Biochemist: The target is a bacterial plasmid stabilisation system protein: MTLPQLEHPEAVAEFDAAVHWYEEQEPGVGLALIDRAQRARHDIADWPSAAPPFTTAGDGTVIRSRAVHGYPYRIVYAVEREAILILAYAHDRREPGYWLHRLND

The starting design is a nanobody: EVQLVESGGGLVQPGGSLTLSCAASGFESWLGHRAWYRQAPGKKRELVAYIIGGRGASYMKSVKGRFTISRDNAKNSVYLQMNSLRAEDTAVYYCAAILWYDGRAYWGQGTLVTVSS

A model of the two together, with the target as the first chain:
């Protein structure tokens, strides 16, 4: 039984921007990013609580992350009763927690 | 062997429409990520649109609202509907796939689209 993954619109937008940025550097590299991110999403679907907590939000919500292998990105997510919320495709150099407001959208 | 074959290119007037098709063989379509690229003379090949299974499509800014990518897994095919074509859309269009089993990018031979009066 696999929980649906619901992507926050800002997470979708930032991932799309990352794909296009990599494609400007070299054709095909953004397509490879898509593949690696989807593999991470499959791991999240199979084992949503296996990753150790990344942080905890002010309301007590446990936030987890999974690395996107080969890229300086991680998928930031929370496991809810009926769904997994994909909060960010966060670049390693972005300020931690910039996505916290997405929990309340 | 993995093969991608594009078709549907041709000469079209500005404002016209074309549908490009990409038939795939050698893998199950629903297991790969699909994209359309294009390469204009003297330019780098660039990503035009991509689609991931179970997720919406994404487009480069200059084609958003005019182009639509879609897939038909039963026919192992991916399509690019191009509307409101402009001279700047003239290019060789390539379909591409990346297979999750081997992580390699595969390319078709390309199909030429010329937008000219």
């Amino acid at each position: 039984m696999t929980l649906p993954q619901l992507e926050h619109p800002e997470a979708v937008a930032e991932f799309d921007a990352a794909v296009h940025w990599y494609e400007e550097q070299e054709p095909g590299v953004g397509l490879a990013l898509i593949d690696r991110a989807q593999r991470a999403r499959h791991d999240i679907a199979d084992w949503p609580s296996a990753a150790p907590p990344f942080t905890t939000a002010g309301d007590g919500t446990v936030i987890r992350s999974r690395a996107v292998h080969g890229y300086p990105y991680r998928i930031v997510y929370a496991v809810e009763r009926e769904a997994i919320l994909i909060l960010a495709y966060a670049h390693d150099r972005r300020e931690p927690g910039y996505w916290l407001h997405r929990l309340n959208d | 062997e993995v093969q991608l074959v594009e078709s549907g290119g041709g000469l079209v007037q500005p404002g016209g429409s074309l549908t490009l098709s990409c038939a795939a063989s050698g893998f199950e379509s629903w297991l790969g990520h699909r994209a359309w690229y294009r390469q204009a003379p003297g330019k780098k090949r660039e990503l035009v649109a991509y689609i991931i299974g179970g997720r919406g499509a994404s487009y480069m800014k200059s084609v958003k609202g005019r182009f639509t990518i879609s897939r038909d897994n039963a026919k192992n095919s991916v399509y690019l509907q191009m509307n409101s074509l402009r001279a700047e859309d003239t290019a060789v269009y390539y379909c591409a796939a990346i297979l999750w089993y081997d992580g390699r990018a595969y390319w078709g031979q390309g199909t030429l689209v010329t937008v000219s009066s």

How does it sit?

Structural biologist: All structures and binding changes here are computed predictions rather than observations. Numbering is sequential along each chain, not by an antibody scheme. The nanobody lies mostly against helices. Its His33, Ile52 and Ile98 cover a patch formed by target Leu31, Ile34, Asp35 and Gln38. Its Tyr50 and Ser58 hydrogen-bond to target Asp16, its Tyr37 to target Glu23, and its Arg55 forms a salt bridge with target Glu7.

Biochemist: With that baseline, what about p.His33Tyr in CDR1, p.Tyr50Leu and p.Ser58Arg in CDR2, and p.Leu99Asn in CDR3?

Structural biologist: Computed binding goes down sharply. Leucine cannot keep Tyr50's hydrogen bond to target Asp16, but the mutant has no reliable pose, and no single mutation can be blamed.

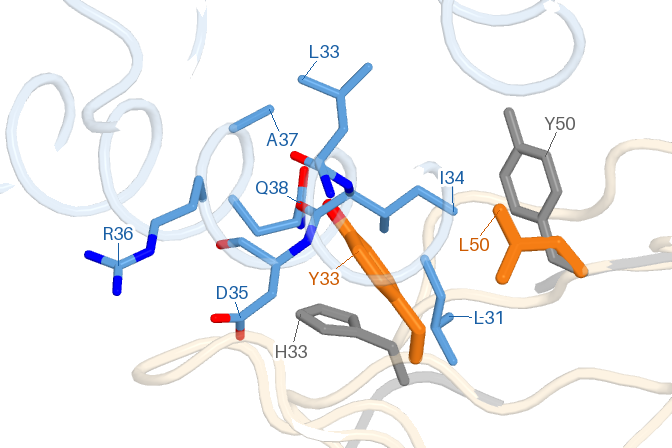
p.His33Tyr and p.Tyr50Leu on the earlier pose near target Ile34, Asp35 and Gln38, with old side chains gray, new ones orange and target residues blue. These views use one predicted model apiece and draw its polar contacts as dashes; a bond that most other predictions lack is treated as absent in the text.

Biochemist: And p.Asp102Thr in CDR3?

Structural biologist: It is predicted to bind worse. The aspartate has no stable target contact and the mutant's placement is uncertain, so contacts offer no explanation.

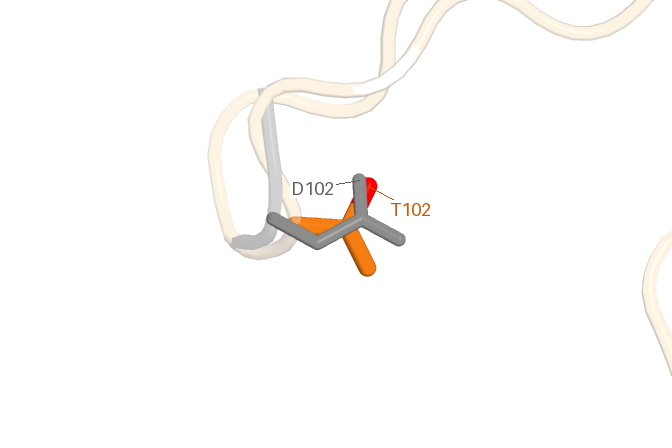
p.Asp102Thr on the earlier pose, with no target residue close enough to draw.

Biochemist: What does p.Ile52Leu do in CDR2?

Structural biologist: It is predicted to destabilize the complex. Isoleucine rests against target Ile34 and Gln38. Its branching may suit that surface, though the mutant cannot be placed with confidence.

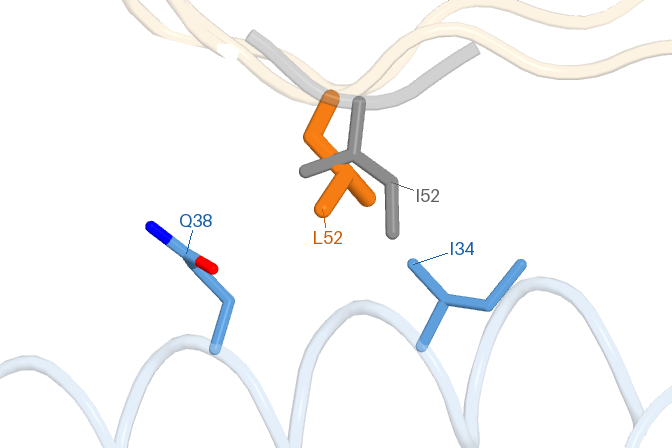
p.Ile52Leu beside target Ile34 and Gln38.

Biochemist: How about p.His33Thr in CDR1?

Structural biologist: Computed binding goes up, making this the baseline. Histidine touches target Ile34, Asp35 and Gln38, while threonine keeps only Ile34. Binder Trp100 gains packing and a hydrogen bond with target His42, although binder Arg45 leaves target Pro27. The smaller residue may let the loops settle better.

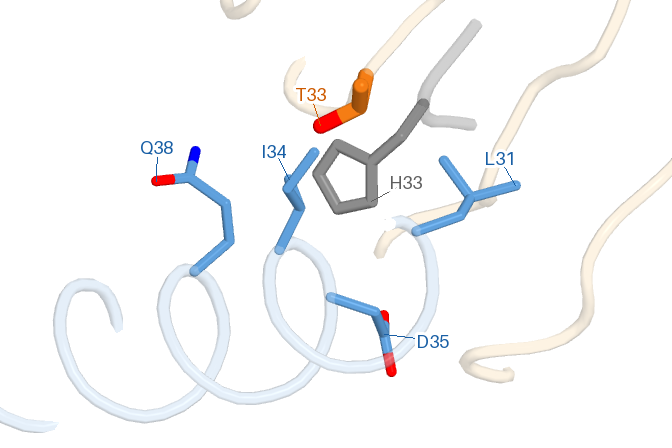
p.His33Thr among target Leu31, Ile34, Asp35 and Gln38.

Biochemist: And p.Arg55Phe in CDR2?

Structural biologist: That mutant is predicted to bind worse. Arginine pairs with target Glu7 and hydrogen-bonds to target Tyr89, both on strands. Phenylalanine lies against target Gln5, Glu7 and Arg41 but makes neither polar link. Those links apparently outweigh any repulsion from Arg41.

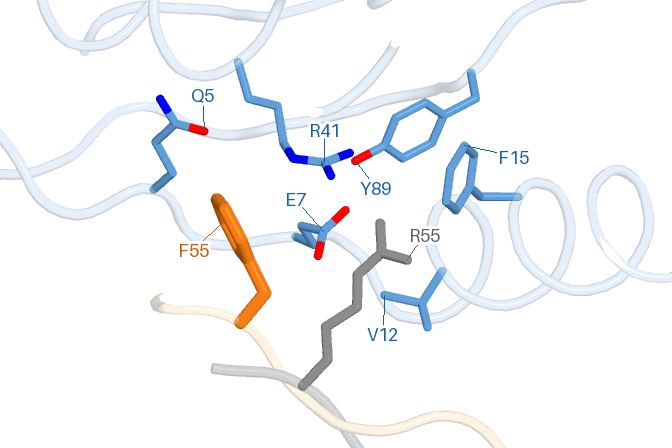
p.Arg55Phe with target Gln5, Glu7, Arg41 and Tyr89.

Biochemist: What happens with p.Tyr101Gly in CDR3?

Structural biologist: It is predicted to stabilize the complex and joins the baseline. Tyrosine only grazes target Arg39, whereas glycine hydrogen-bonds to it through the backbone. Added flexibility may allow that approach, though binder Trp100 loses its hydrogen bond to target His42.

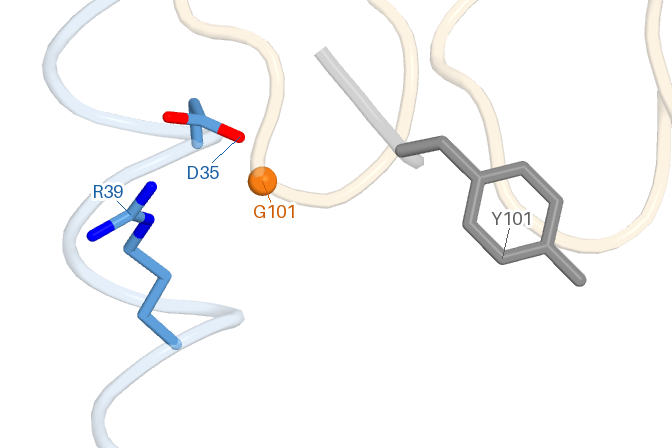
p.Tyr101Gly on the new pose, near target Asp35 and Arg39.

Biochemist: And p.Ala35Val in CDR1?

Structural biologist: Computed binding is essentially unchanged, so alanine stays. Both side chains contact target Leu31, and the extra bulk seems to add little.

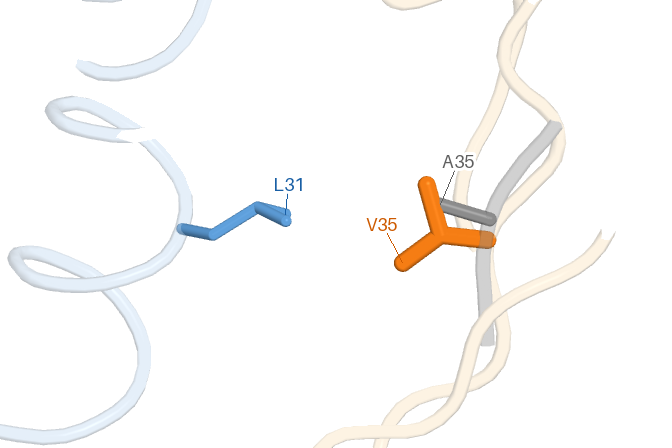
p.Ala35Val beside target Leu31.

Biochemist: What about p.Tyr50Leu and p.Arg55Met in CDR2, with p.Ile98Phe and p.Trp100Val in CDR3?

Structural biologist: The mutant is predicted to bind far worse, and no dependable pose emerges. It removes the groups that bond to target Asp16, Glu7 and Tyr89 and alters CDR3's packing residues, but these effects cannot be separated.

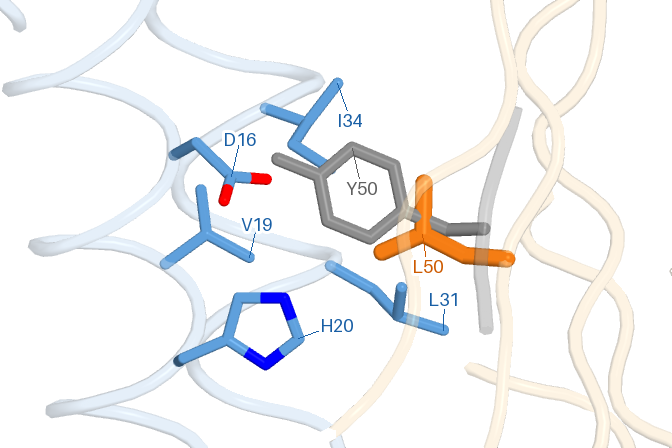
p.Tyr50Leu near target Asp16, Val19, His20 and Ile34.

Biochemist: And p.Ile98Ala, p.Trp100Ser, p.Asp102Thr and p.Arg104Lys, all in CDR3?

Structural biologist: Computed binding goes up sharply, and all four enter the baseline. Ala98 retains the packing against target Leu31 and Asp35. Ser100 trades tryptophan's contacts with target Gln38 and His42 for a backbone hydrogen bond to target Arg39. Thr102 gains backbone bonds to target Asp35 and Arg36, and binder Gly103 gains one to Asp35, which Lys104 merely brushes.

Smaller side chains may let the loop lie along the helix. No mutation earns the credit alone, and since p.Asp102Thr by itself lowers computed binding in the starting design, context may matter.

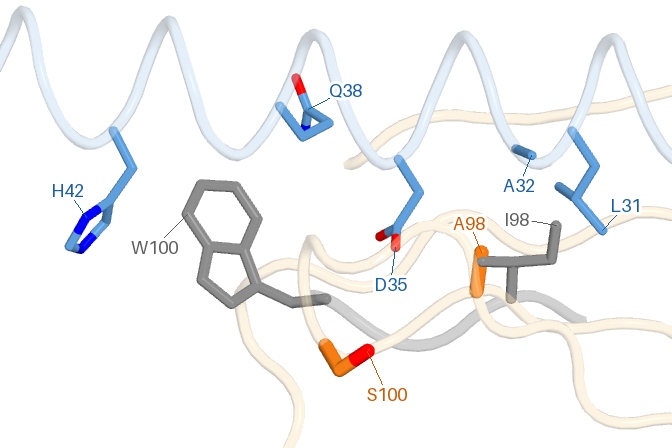
p.Ile98Ala and p.Trp100Ser with target Leu31, Asp35, Gln38 and His42.

Biochemist: What about p.Leu31Asp and p.Thr33Ile in CDR1, with p.Arg55Gly and p.Ser100Trp?

Structural biologist: Together they are predicted to destabilize the complex. Ile33 adds contact with target Asp35, and Trp100 covers target Gln38, Arg39 and His42. However, binder position 31 lets go of His42, and position 55 loses target Glu7 and Tyr89.

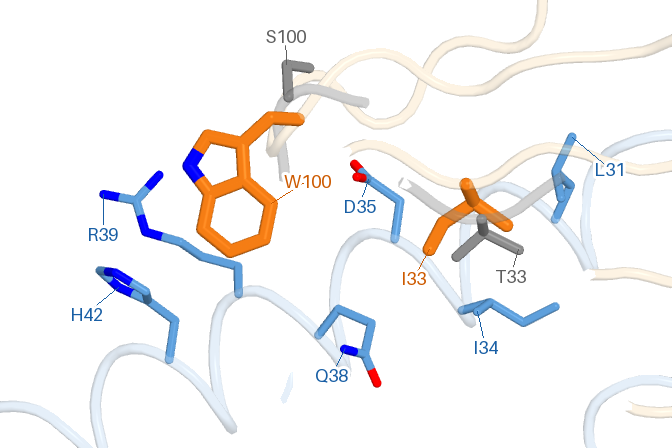
p.Thr33Ile and p.Ser100Trp along target Ile34, Asp35, Gln38, Arg39 and His42.

Biochemist: And p.Arg55Gly alone?

Structural biologist: Computed binding goes down. The links to target Glu7 and Tyr89 vanish, binder Tyr50 leaves target Val19, and binder Ile52 leaves target Ile34. The preceding mutant shares these losses, so this mutation could account for much of its decline.

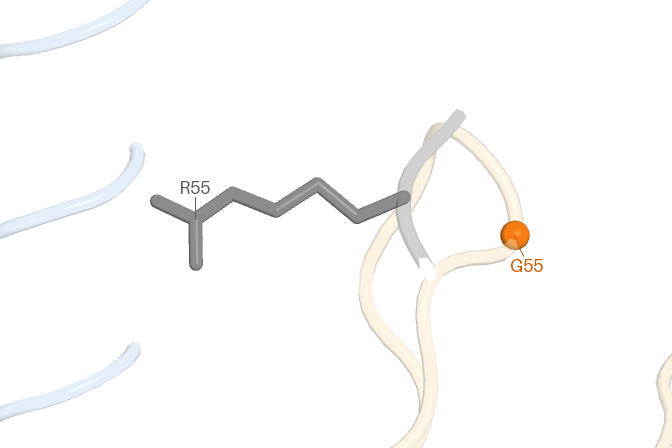
p.Arg55Gly on the new pose, with no target residue close enough to draw.

Biochemist: How about p.Arg55Ser and p.Tyr59Phe in CDR2, with p.Gly101His and p.Thr102Arg in CDR3?

Structural biologist: That combination is predicted to bind far worse. The salt bridge disappears, as do the backbone bonds from positions 101 and 102 to the target helix. The pose shifts, and although binder Thr33 gains hydrogen bonds to target Asp35, binder Tyr50 and Ser58 lose theirs to target Asp16.

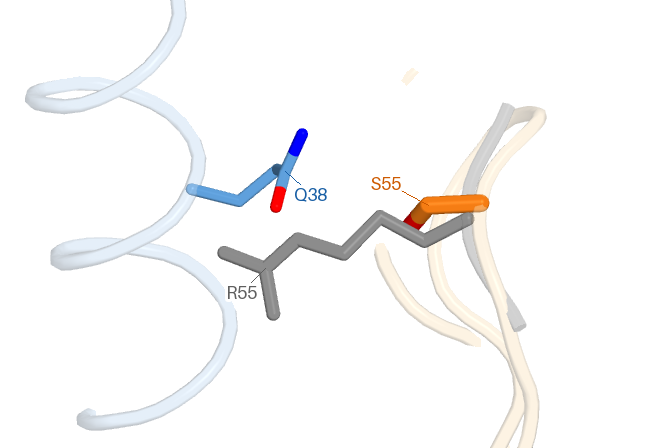
p.Arg55Ser on the new pose, near target Gln38.

Biochemist: What does p.Ser58Tyr do in CDR2?

Structural biologist: It is predicted to destabilize the complex greatly. Serine hydrogen-bonds to target Asp16 and His20, while tyrosine only skims target Val12 and Asp16. The ring probably carries its hydroxyl too far out to serve the same partners.

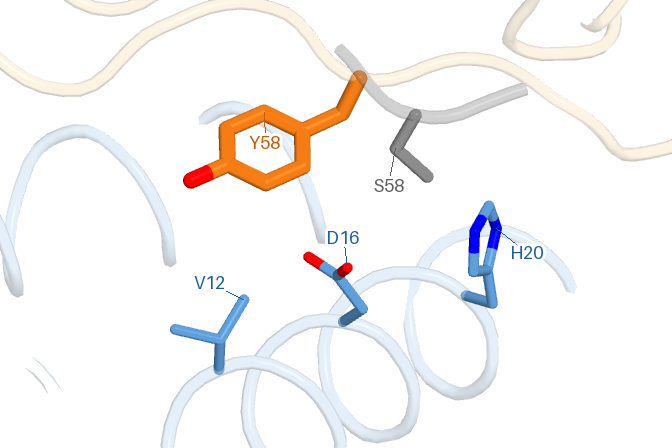
p.Ser58Tyr with target Val12, Asp16 and His20.

Biochemist: And p.Gly32Ala in CDR1?

Structural biologist: Computed binding goes down. Neither residue touches the target consistently, so direct contacts do not explain it. The loop might need glycine's backbone freedom.

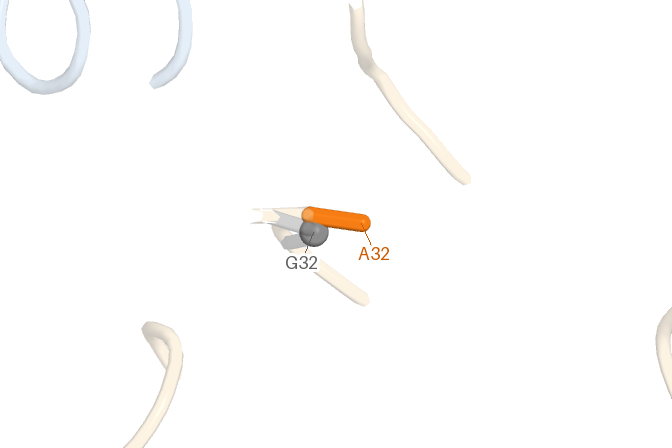
p.Gly32Ala, with no target residue close enough to draw.

Biochemist: What about p.Leu31Thr in the same binder loop?

Structural biologist: It is predicted to bind much worse. Leucine leans on target His42, whereas threonine scarcely reaches target Gln38, and CDR3's backbone bonds rearrange. A longer nonpolar side chain seems to suit the histidine ring.

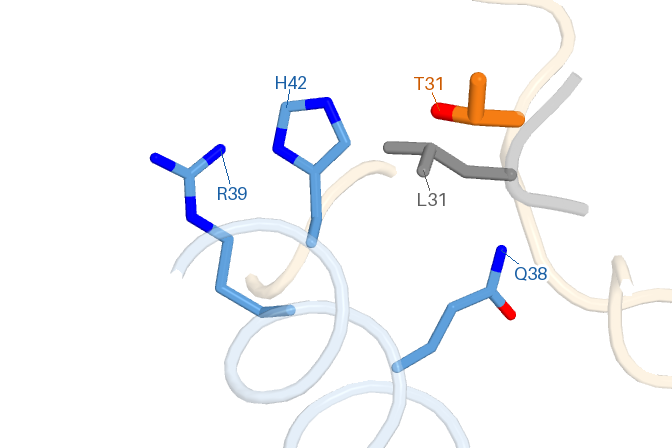
Binder p.Leu31Thr near target Gln38, Arg39 and His42.

Biochemist: And p.Ser58Leu in CDR2?

Structural biologist: Computed binding goes down. Leucine sits against target Asp16 but cannot replace serine's hydrogen bonds to it and target His20. Taken with tyrosine, this suggests a site for something small and polar.

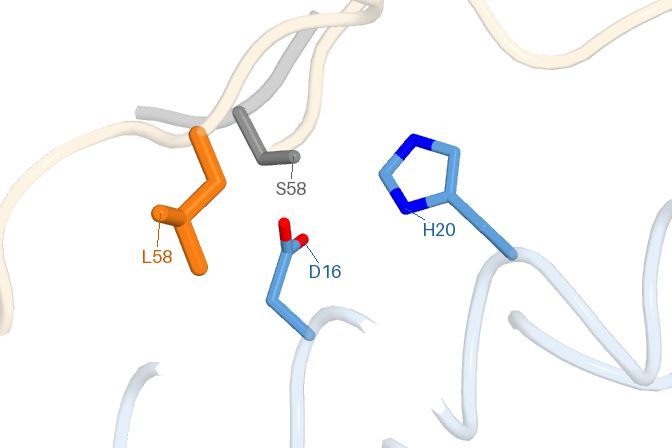
p.Ser58Leu beside target Asp16 and His20.

Biochemist: How does p.Ala98Asn fare in CDR3?

Structural biologist: It is predicted to destabilize the complex. Both residues contact target Leu31 and Asp35, leaving the cause unclear. Burying a polar amide beside that leucine may be costly.

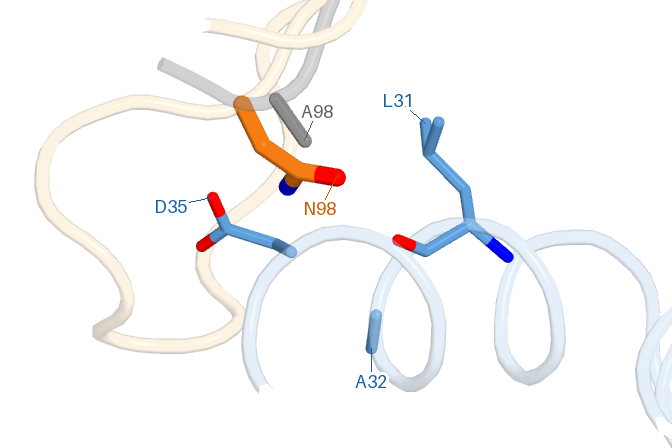
p.Ala98Asn with target Leu31, Ala32 and Asp35.

Biochemist: And p.Ser100Gln in that loop?

Structural biologist: Computed binding stays about level, so serine remains. The backbone bond to target Arg39 gives way to a glancing contact with target Asp35, suggesting that this particular bond is dispensable.

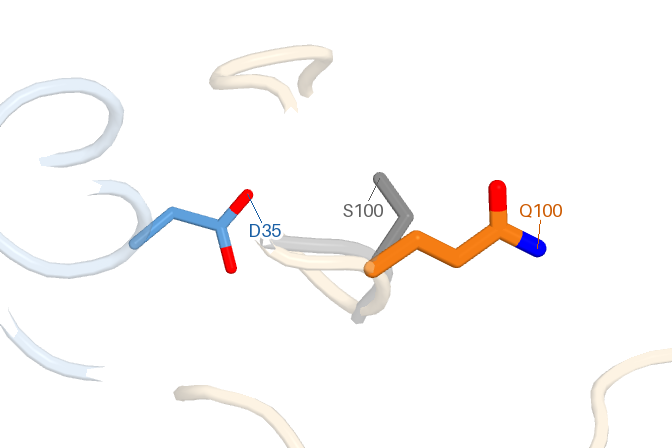
p.Ser100Gln near target Asp35.

Biochemist: What about p.Leu31Asp, p.Gly54Asn, p.Ser100Trp and p.Gly101Asp, spanning all three CDRs?

Structural biologist: The mutant is predicted to bind far worse. Binder Asp31 exchanges packing on target His42 for a backbone bond to target Gln38, while position 54 still has no lasting contact. Trp100 and Asp101 make backbone bonds to target Asp35 and Arg39 respectively, but binder Ala98 loses its packing on Asp35 and Thr102 its bond there. Losing leucine plausibly contributes, though it is not isolated here.

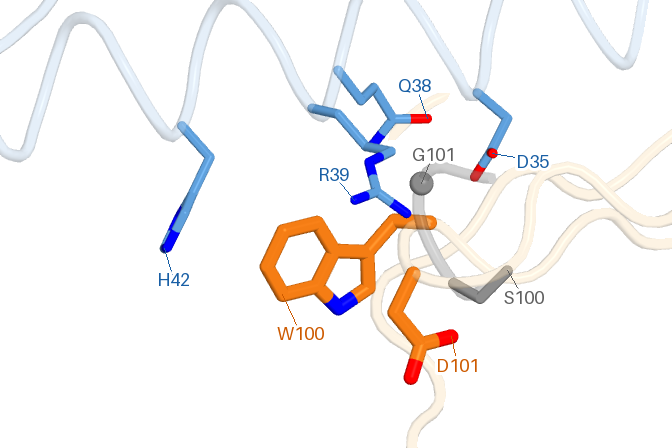
p.Ser100Trp and p.Gly101Asp with target Asp35, Gln38, Arg39 and His42.

Biochemist: Which design comes out best overall?

Structural biologist: The one carrying p.His33Thr, p.Ile98Ala, p.Trp100Ser, p.Tyr101Gly, p.Asp102Thr and p.Arg104Lys: EVQLVESGGGLVQPGGSLTLSCAASGFESWLGTRAWYRQAPGKKRELVAYIIGGRGASYMKSVKGRFTISRDNAKNSVYLQMNSLRAEDTAVYYCAAALSGTGKAYWGQGTLVTVSS

It is predicted to bind far better than the start, with a confidently modelled interface.

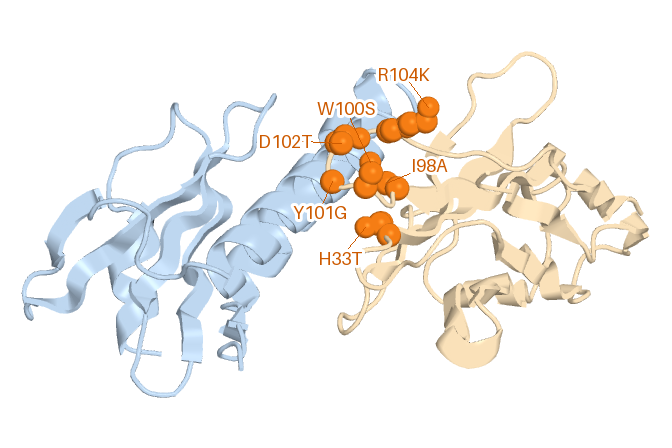
The whole final complex, with the target pale blue, the binder pale orange and side chains that differ from the start as orange spheres.

Biochemist: So what does this target want from a binder?

Structural biologist: The predictions favor polar anchors in CDR2: Arg55 for target Glu7 and Tyr89, and a small Ser58 for target Asp16 and His20. Binder Tyr50 and framework Tyr37 supply hydrogen bonds to target Asp16 and Glu23, though neither is tested alone.

For packing, they favor binder Leu31 against target His42, with Ile52 and a compact Thr33 against target Ile34, and glycine kept at binder position 32. In CDR3 they favor alanine at 98 and mostly small residues from 100 to 103, whose backbone meets target Asp35, Arg36 and Arg39, although position 100 also tolerates glutamine.

They argue against removing the binder's Arg55, adding bulk at 58, swapping Ile52 for leucine, or placing polar side chains at 31 or 98.